# Side-chain substitutions in a minibinder against the phosphatase NudJ

The target is the phosphatase NudJ from Alteromonadales, and the starting design is a 66-residue minibinder that rests two helices against it. Nothing here is measured: all structures and outcomes are computed.

Target sequence: MYKPEVTLACVIEYDGKFLLVEEQKQGQMLLNNPAGHLEPGESLIQGAQREILEETGLDISPQGLVGVYLAPTAEAGRSYLRFCFYYKYDSLPPASKPLDPEISCTHWMTKAELVAASSRHRSGLVLKGIEDYLSGQRAPLTQLHYCPDQQIDRSS

Starting design: GLSYEEYRAQKKEIVRKMVKGFRAAADALGLSGEAREIARVEFIDLVFRVNKTLQALIDAEIRAQQ

Modelled complex:
């Protein structure tokens, strides 16, 4: 059965710089927005808050949505449904410090620095989300509903 | 025994649960502003100590399996 994997990501900005997380994969240091899979029992926004805290140590709530992106993975039949949120700091952010042992460090990067590092992006969605944010693609969170008291029919 | 990869997955799950617990506790206590920032800093230090301890236990267990 085809079931896209739901992920939550956040474009975090301060003064024209974006917060990226760095993870080592097979000897290569890859850059991503703070991001991860939705877990049982949480809303999309709660999942984003959790991933941000896990990967950066920052305790923030997304201010809005940049977009929703459906993209295939390298593995046939697998795809991600990525909810890309944003948060903009208006004053000096607190120090970031990853709690997830899989995250090596974080970086505040300008778009130019990120473009120069394009060979190290986890996927094309890293830059696309930031570009869409910068273009003004920002929506309120009001269309995202969490309905834990509803029960959809079970399928076998 | 578990493999190293299995122990690392368990450690990550423990951290995930701690993160969920921090946000729930901070919200329930009504923490905001400076008080919440102080709590965040203390929580980060706690998680670092937990990660260090769990890693030491994992390393000891893996050595004992050899």
């Amino acid at each position: 059965m085809y079931k896209p994997e739901v992920t939550l990501a956040c474009v975090i900005e301060y003064d024209g710089k974006f917060l990226l997380v760095e993870e080592q994969k097979q000897g290569q240091m890859l850059l991503n927005n703070p991001a991860g899979h939705l877990e049982p029992g949480e809303s999309l926004i709660q999942g984003a808050q959790r991933e941000i805290l896990e990967e950066t140590g920052l305790d923030i709530s997304p201010q809005g949505l940049v977009g929703v992106y459906l993209a295939p993975t390298a593995e046939a039949g697998r795809s991600y449904l990525r909810f890309c949120f944003y948060y903009k700091y208006d004053s000096l952010p607190p120090a970031s410090k990853p709690l997830d042992p899989e995250i090596s460090c974080t970086h505040w990067m300008t778009k130019a620095e990120l473009v120069a590092a394009s060979s190290r992006h986890r996927s094309g969605l890293v830059l696309k989300g930031i570009e869409d944010y910068l273009s003004g693609q920002r929506a309120p969170l009001t269309q995202l509903h969490y309905c834990p008291d509803q029960q959809i029919d079970r399928s076998s | 025994g578990l493999s190293y990869e299995e122990y690392r997955a368990q450690k990550k799950e423990i951290v995930r649960k701690m993160v969920k617990g921090f946000r729930a506790a901070a919200d329930a206590l009504g923490l905001s502003g400076e008080a919440r920032e102080i709590a965040r800093v203390e929580f980060i230090d706690l998680v670092f100590r937990v990660n260090k301890t769990l890693q030491a236990l994992i390393d000891a267990e893996i050595r004992a399996q050899q």

On binder helix 1, Val19, Phe22 and Arg23 gather around target Leu53, while Arg8, Lys12 and Arg16 form salt bridges with acidic target residues. Binder Val15 joins Phe43, Ile44 and Val47 of helix 2 around Leu99, on a target loop. Also on helix 2, Asn51 hydrogen-bonds to that leucine's backbone, and Arg36 and Arg40 reach target Asp59.

Each mutant is made from the running best and compared with it, beginning with this design.

## 1. F22N/E37Q

Were the binder to carry F22N/E37Q, how would it fare against the target?

Prediction: Likely far worse than the starting design.

Binder Phe22 originally lies against target Leu53, while binder Glu37 only grazes target Pro94. The mutant cannot be placed reliably, so its contacts are unknown. Replacing a hydrophobic ring with a small polar amide may be costly, but the two substitutions are not separated.

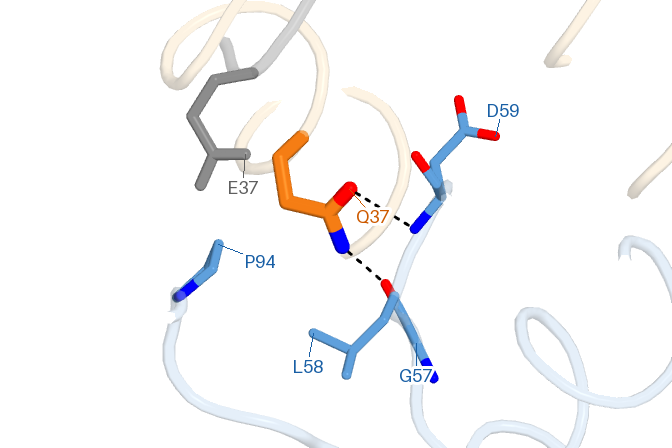
E37Q is shown with the old side chain in gray, the new one in orange, and target Gly57, Leu58, Asp59 and Pro94 in blue. Only one of the repeated predictions is pictured each time, with dashes for its possible hydrogen bonds; a bond that most other predictions lack is treated as absent in the text.

## 2. F43I

What is F43I likely to do to binding?

Prediction: Likely diminish it greatly.

Binder Phe43 presses against target Leu99, whereas isoleucine finds no lasting contact. Binder Val15 and Asn51 also lose Leu99, and binder Arg16 no longer nestles against target Glu54. Isoleucine is hydrophobic too, so the ring's reach and shape appear to matter.

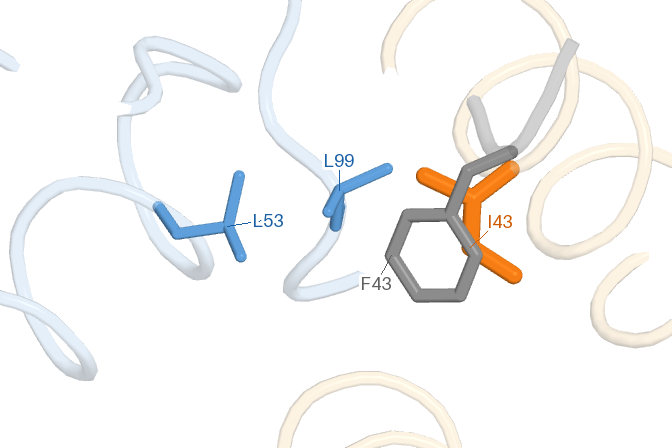
F43I is shown with target Leu53 and Leu99.

## 3. R8L/V15A

How would you characterise the effect of R8L/V15A on binding?

Prediction: Unfavourable; binding is expected to suffer.

Binder Arg8 pairs with target Glu102 and binder Val15 touches target Leu99; neither replacement holds a contact. Binder Lys12 picks up Glu102, but Lys11 loses target Pro101 and Asn51 loses its hydrogen bond. A looser grip around Leu99 is plausible, though neither substitution is tested alone.

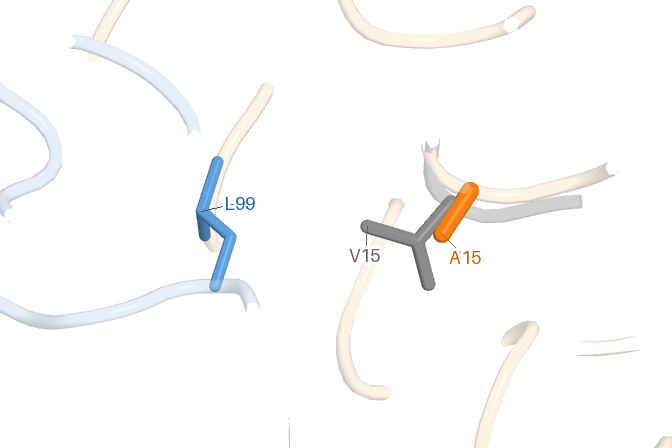
V15A is shown with target Leu99.

## 4. R36M

Is the effect of R36M on affinity positive, negative or null?

Prediction: Negative.

Binder Arg36 forms a salt bridge with target Asp59. Methionine still touches the aspartate but cannot complement its charge, which probably explains the decline. Binder Arg23 also loses target Gln49, and binder Arg40 loses target Pro94.

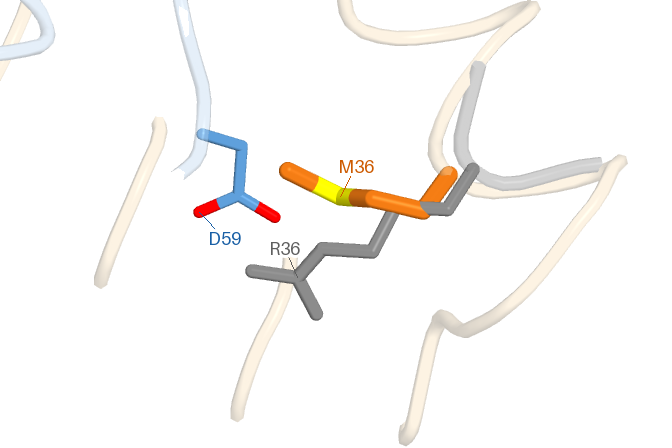
R36M is shown with target Asp59.

## 5. K11H/I44V

Were the binder to carry K11H/I44V, how would it compare with the running best?

Prediction: Likely better.

Binder His11 keeps lysine's contact with target Pro101. Binder Val44 retains target Lys97 and Leu99 and adds Gly57, while binder Arg40 trades target Pro94 for Leu58. Valine, one carbon smaller than isoleucine, may let helix 2 settle more snugly, but the credit belongs to the pair. Both substitutions are carried forward.

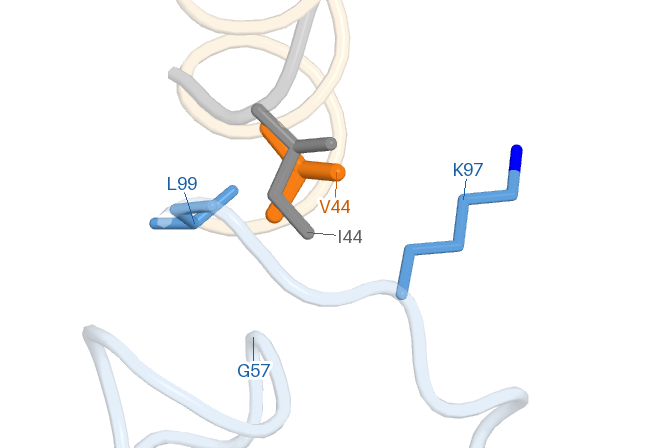
I44V is shown with target Gly57, Lys97 and Leu99.

## 6. V19W/R36A

What is V19W/R36A likely to do to binding?

Prediction: Likely diminish it sharply.

Binder Val19 fits against target Arg50, Leu53 and Glu54; tryptophan keeps only Leu53. Alanine at binder position 36 gives up the salt bridge to target Asp59. Helix 2 gains contacts with target Lys97, Pro98 and Pro101, while binder Lys12 and Arg16 lose packing. The bulky ring may tilt the binder just as a charged anchor disappears.

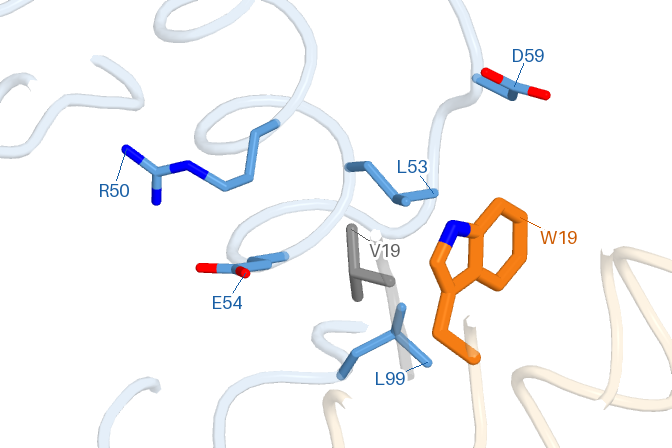
V19W is shown with target Arg50, Leu53, Glu54, Asp59 and Leu99.

## 7. R8M

How would you describe the effect of R8M on binding?

Prediction: Neutral; modelled binding is essentially unaltered.

In the running best, binder Arg8 hydrogen-bonds to the backbone of target Pro101. Methionine leans on that proline instead, suggesting that the polar contact is dispensable. The running best keeps Arg8.

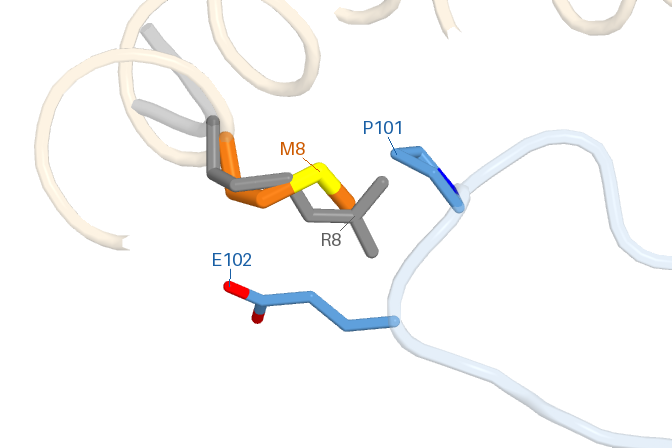
R8M is shown with target Pro101 and Glu102.

## 8. F48L

Does F48L have a positive, negative or null effect on affinity?

Prediction: Positive.

Binder Phe48 touches target Lys97 in the starting design but has no persistent contact in the running best. Leucine does settle against Lys97. A lysine has a hydrocarbon stem beneath its charged tip, and a compact aliphatic side chain may fit there more easily than a rigid ring. F48L is carried forward alongside K11H/I44V.

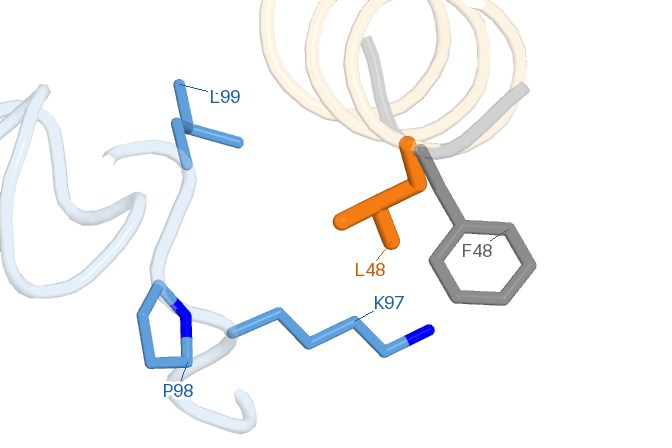
F48L is shown with target Lys97, Pro98 and Leu99.

## 9. R23L

With R23L, how would the binder fare relative to the running best?

Prediction: Likely far worse.

Binder Arg23 hydrogen-bonds to target Gln49 and lies along both Gln49 and Leu53. With leucine, no dependable arrangement of the complex emerges, so there are no new contacts to inspect. The site seems to favour arginine's long stem and hydrogen-bonding tip.

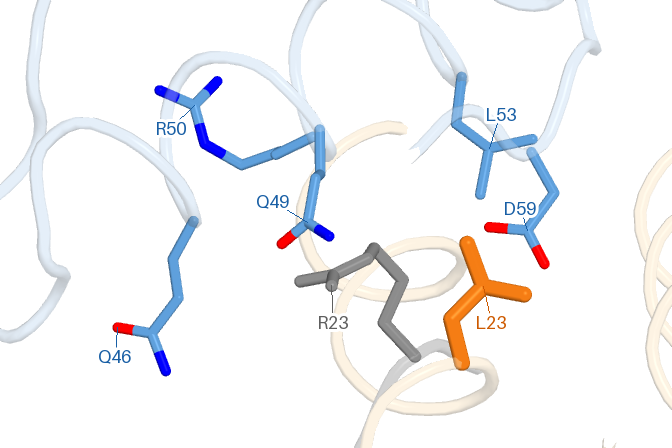
The R23L mutant is laid onto the earlier design's pose, with target Gln46, Gln49, Arg50, Leu53 and Asp59.

## 10. E37Y

What is E37Y likely to do to binding?

Prediction: Likely diminish it.

Binder Glu37 only brushes target Pro94, whereas tyrosine rests against it. However, binder Arg40 loses target Leu58 and binder Val44 loses target Gly57. The added ring may nudge helix 2 away from more useful contacts.

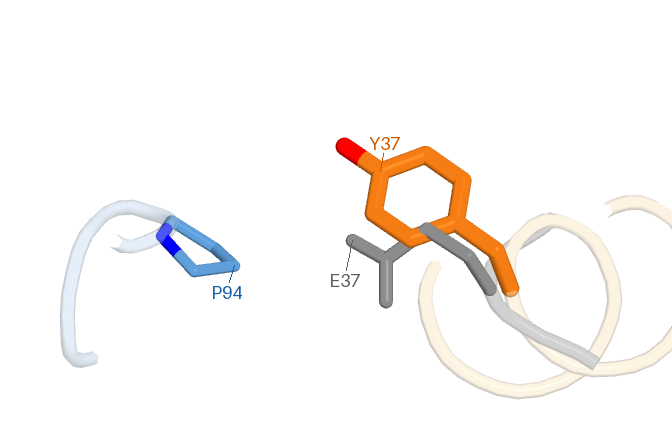
E37Y is shown with target Pro94.

## 11. R8K

How would you characterise the effect of R8K?

Prediction: Neutral; binding is expected to stay about the same.

In the current running best, binder Arg8 forms a salt bridge with target Glu102. Lysine merely skims target Pro101, but binder Lys12 takes over the bridge, which may compensate. Arg8 stays.

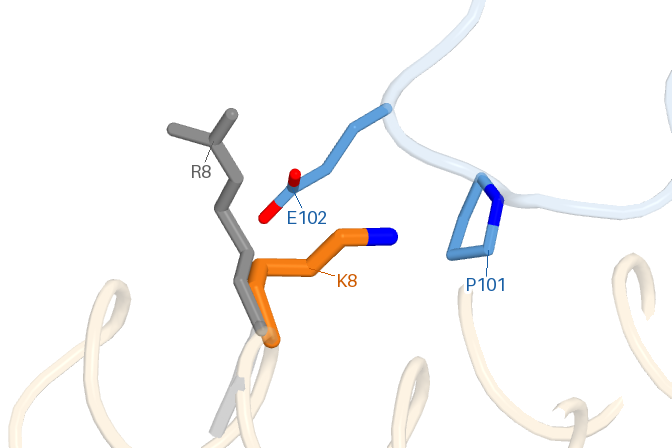
R8K is shown with target Pro101 and Glu102.

## 12. R40L

Is the effect of R40L on affinity positive, negative or null?

Prediction: Negative.

Binder Arg40 hydrogen-bonds to the backbone of target Gly57 and touches Leu58 and Asp59. Leucine, whose side chain cannot donate a hydrogen bond, keeps only Asp59. Binder Phe22, Phe43 and Val44 also lose target Leu53, Leu99 and Gly57 respectively, suggesting that the arginine helps seat the hydrophobic centre.

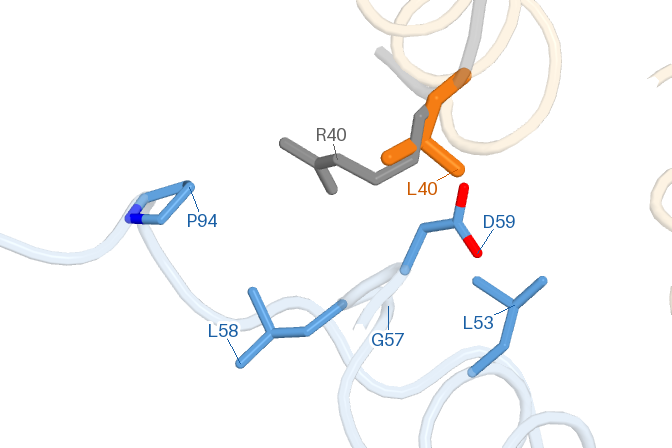
R40L is shown with target Leu53, Gly57, Leu58, Asp59 and Pro94.

## 13. R16I/N51Y

Were the binder to carry R16I/N51Y, how would it fare?

Prediction: Likely far worse than the running best.

Binder Arg16 lies against target Glu39 and Glu54, forming a salt bridge with Glu39; isoleucine scarcely reaches either. At binder position 51, tyrosine exchanges the hydrogen bond to target Leu99's backbone for contact with Pro101. Among other shifts, binder Phe43 loses Leu99 while binder Leu48 gains it. Either missing polar anchor could contribute to the drop.

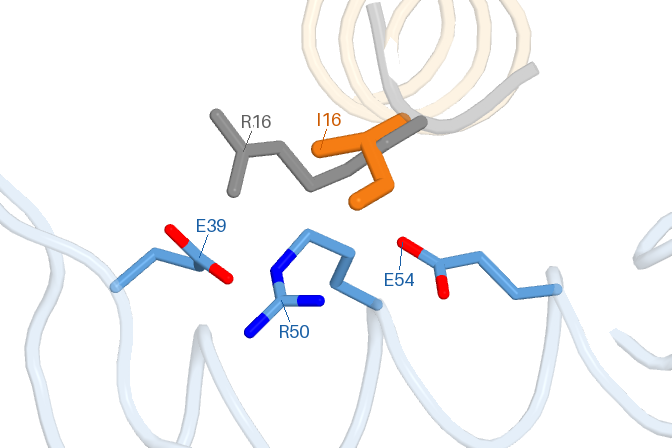
R16I is shown with target Glu39, Arg50 and Glu54.

## 14. R8Q

What is R8Q likely to do to binding?

Prediction: Likely nothing of note.

Glutamine drops binder Arg8's salt bridge with target Glu102 and only grazes Pro101. Binder Lys12 again pairs with Glu102, so a charge at position 8 appears unnecessary. The running best is unchanged.

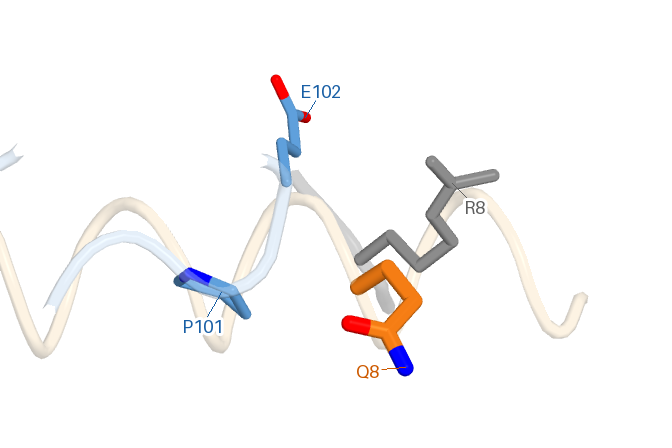
R8Q is shown with target Pro101 and Glu102.

## 15. V44Q/N51W

How would you describe the effect of V44Q/N51W?

Prediction: Strongly unfavourable; computed binding suffers greatly.

Binder Gln44 keeps valine's contacts with target Lys97 and Leu99 but loses Gly57. Binder Trp51 meets target Pro101 and forfeits asparagine's hydrogen bond to the Leu99 backbone. Binder Leu48 also loses Lys97. A polar group in a snug site, the missing hydrogen bond, or both may be responsible.

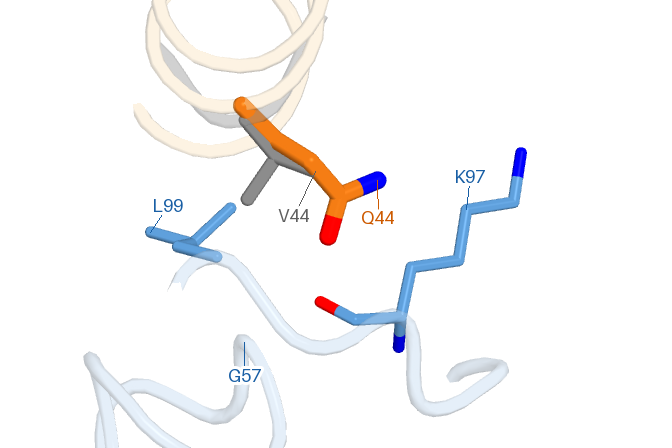
V44Q is shown with target Gly57, Lys97 and Leu99.

## 16. R36L/L48A

Does R36L/L48A have a positive, negative or null effect on affinity?

Prediction: Negative.

Binder Arg36's salt bridge to target Asp59 and binder Leu48's packing against target Lys97 both dwindle to glancing contacts. As with R36M, binder Arg23 loses target Gln49. This fits a need for positive charge at position 36, though alanine's share is unresolved.

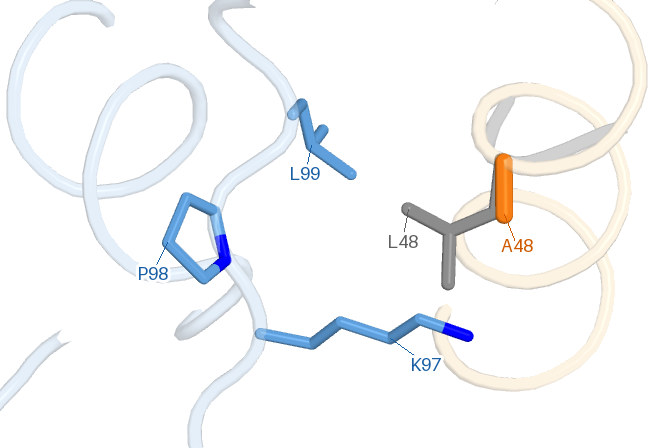
L48A is shown with target Lys97, Pro98 and Leu99.

## 17. F22Y

With F22Y, how would the binder compare with the running best?

Prediction: Likely on par.

Binder Tyr22 sits against target Leu53 just as phenylalanine does. The ring seems to supply the useful contact, with the hydroxyl adding little. Phe22 is retained.

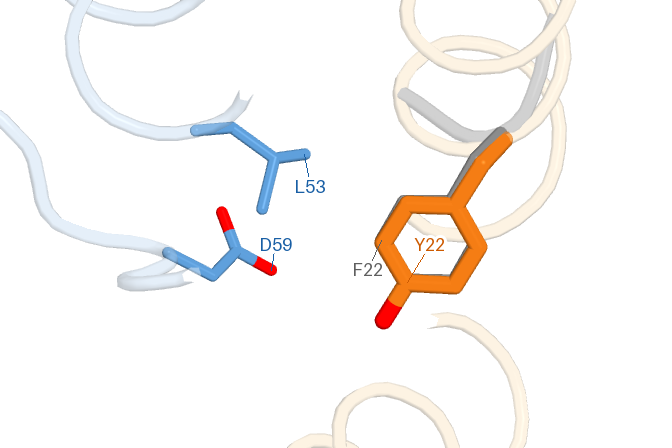
F22Y is shown with target Leu53 and Asp59.

## 18. R8H

What is R8H likely to do to binding?

Prediction: Likely leave it much as it is.

Histidine replaces binder Arg8's salt bridge to target Glu102 with packing against Pro101 and Glu102. Binder Lys12 gains contact with both and supplies the bridge, apparently an even exchange. R8H is not carried forward.

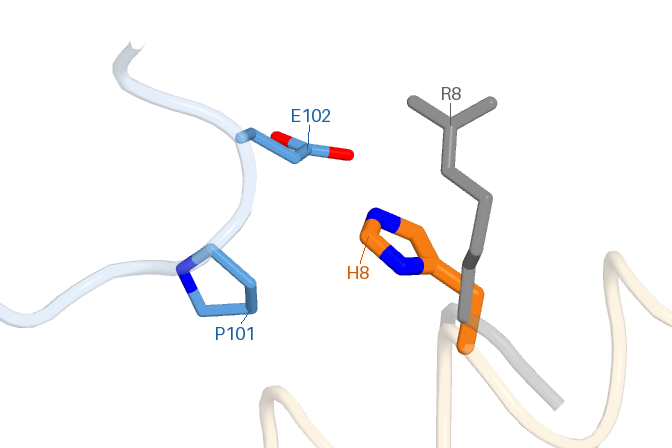
R8H is shown with target Pro101 and Glu102.

## 19. R23W

How would you characterise the effect of R23W?

Prediction: Unfavourable; binding is expected to weaken.

Binder Trp23 touches target Gln49 and Arg50 but lacks arginine's hydrogen bond to Gln49 and its contact with target Leu53. The decline is milder than with R23L, perhaps because the larger ring preserves some packing.

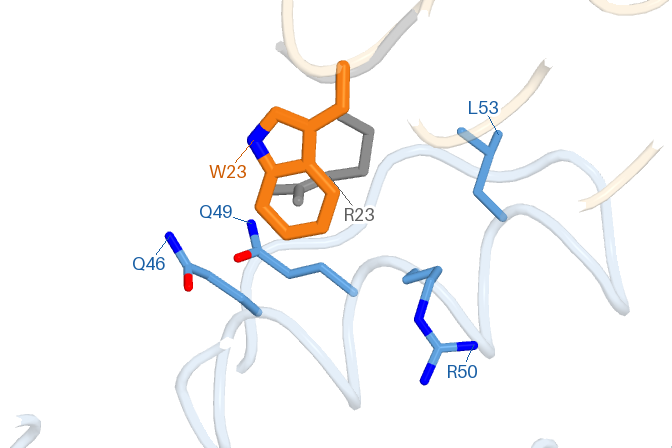
R23W is shown with target Gln46, Gln49, Arg50 and Leu53.

## The overall best design

Mutant 8, carrying K11H/I44V/F48L, ranks highest. It is predicted to be far better than the starting design, and its interface is modelled with confidence.

Final sequence: GLSYEEYRAQHKEIVRKMVKGFRAAADALGLSGEAREIARVEFVDLVLRVNKTLQALIDAEIRAQQ

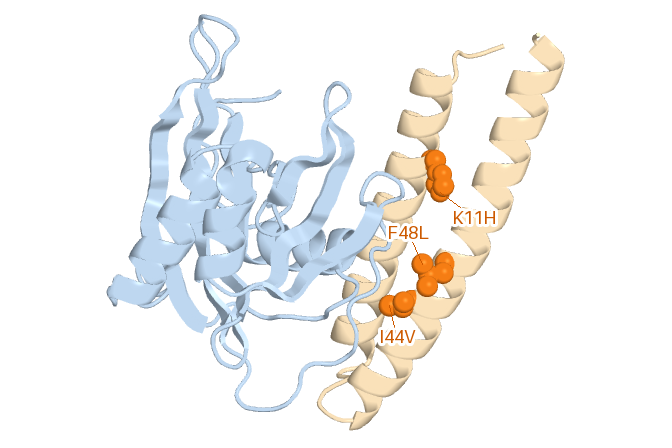
The final complex shows the target in pale blue and the binder in pale orange, with the K11H/I44V/F48L side chains as orange spheres.

## What this target wants from a binder

The predictions favour a closely fitted hydrophobic centre around target Leu53 and Leu99. On the binder, that means an aromatic ring at 22, phenylalanine over isoleucine at 43, and leucine at 48 beside target Lys97. Valines at 15, 19 and 44 and histidine at 11 are also favoured, though that evidence comes from paired substitutions.

Around this centre, the predictions favour polar anchors: binder Arg23 for target Gln49, Arg36 for target Asp59, and Arg40 for the target Gly57 backbone. Binder Arg16, facing target Glu39, and Asn51, bonded to the target Leu99 backbone, look worth keeping, although neither is changed alone. Binder position 8 tolerates methionine, lysine, glutamine and histidine.

The predictions argue against replacing the anchoring arginines with hydrophobic residues, placing tyrosine at binder position 37 and, less certainly, putting large rings at 19 or 51. An added contact offers little if it unseats the ones around it.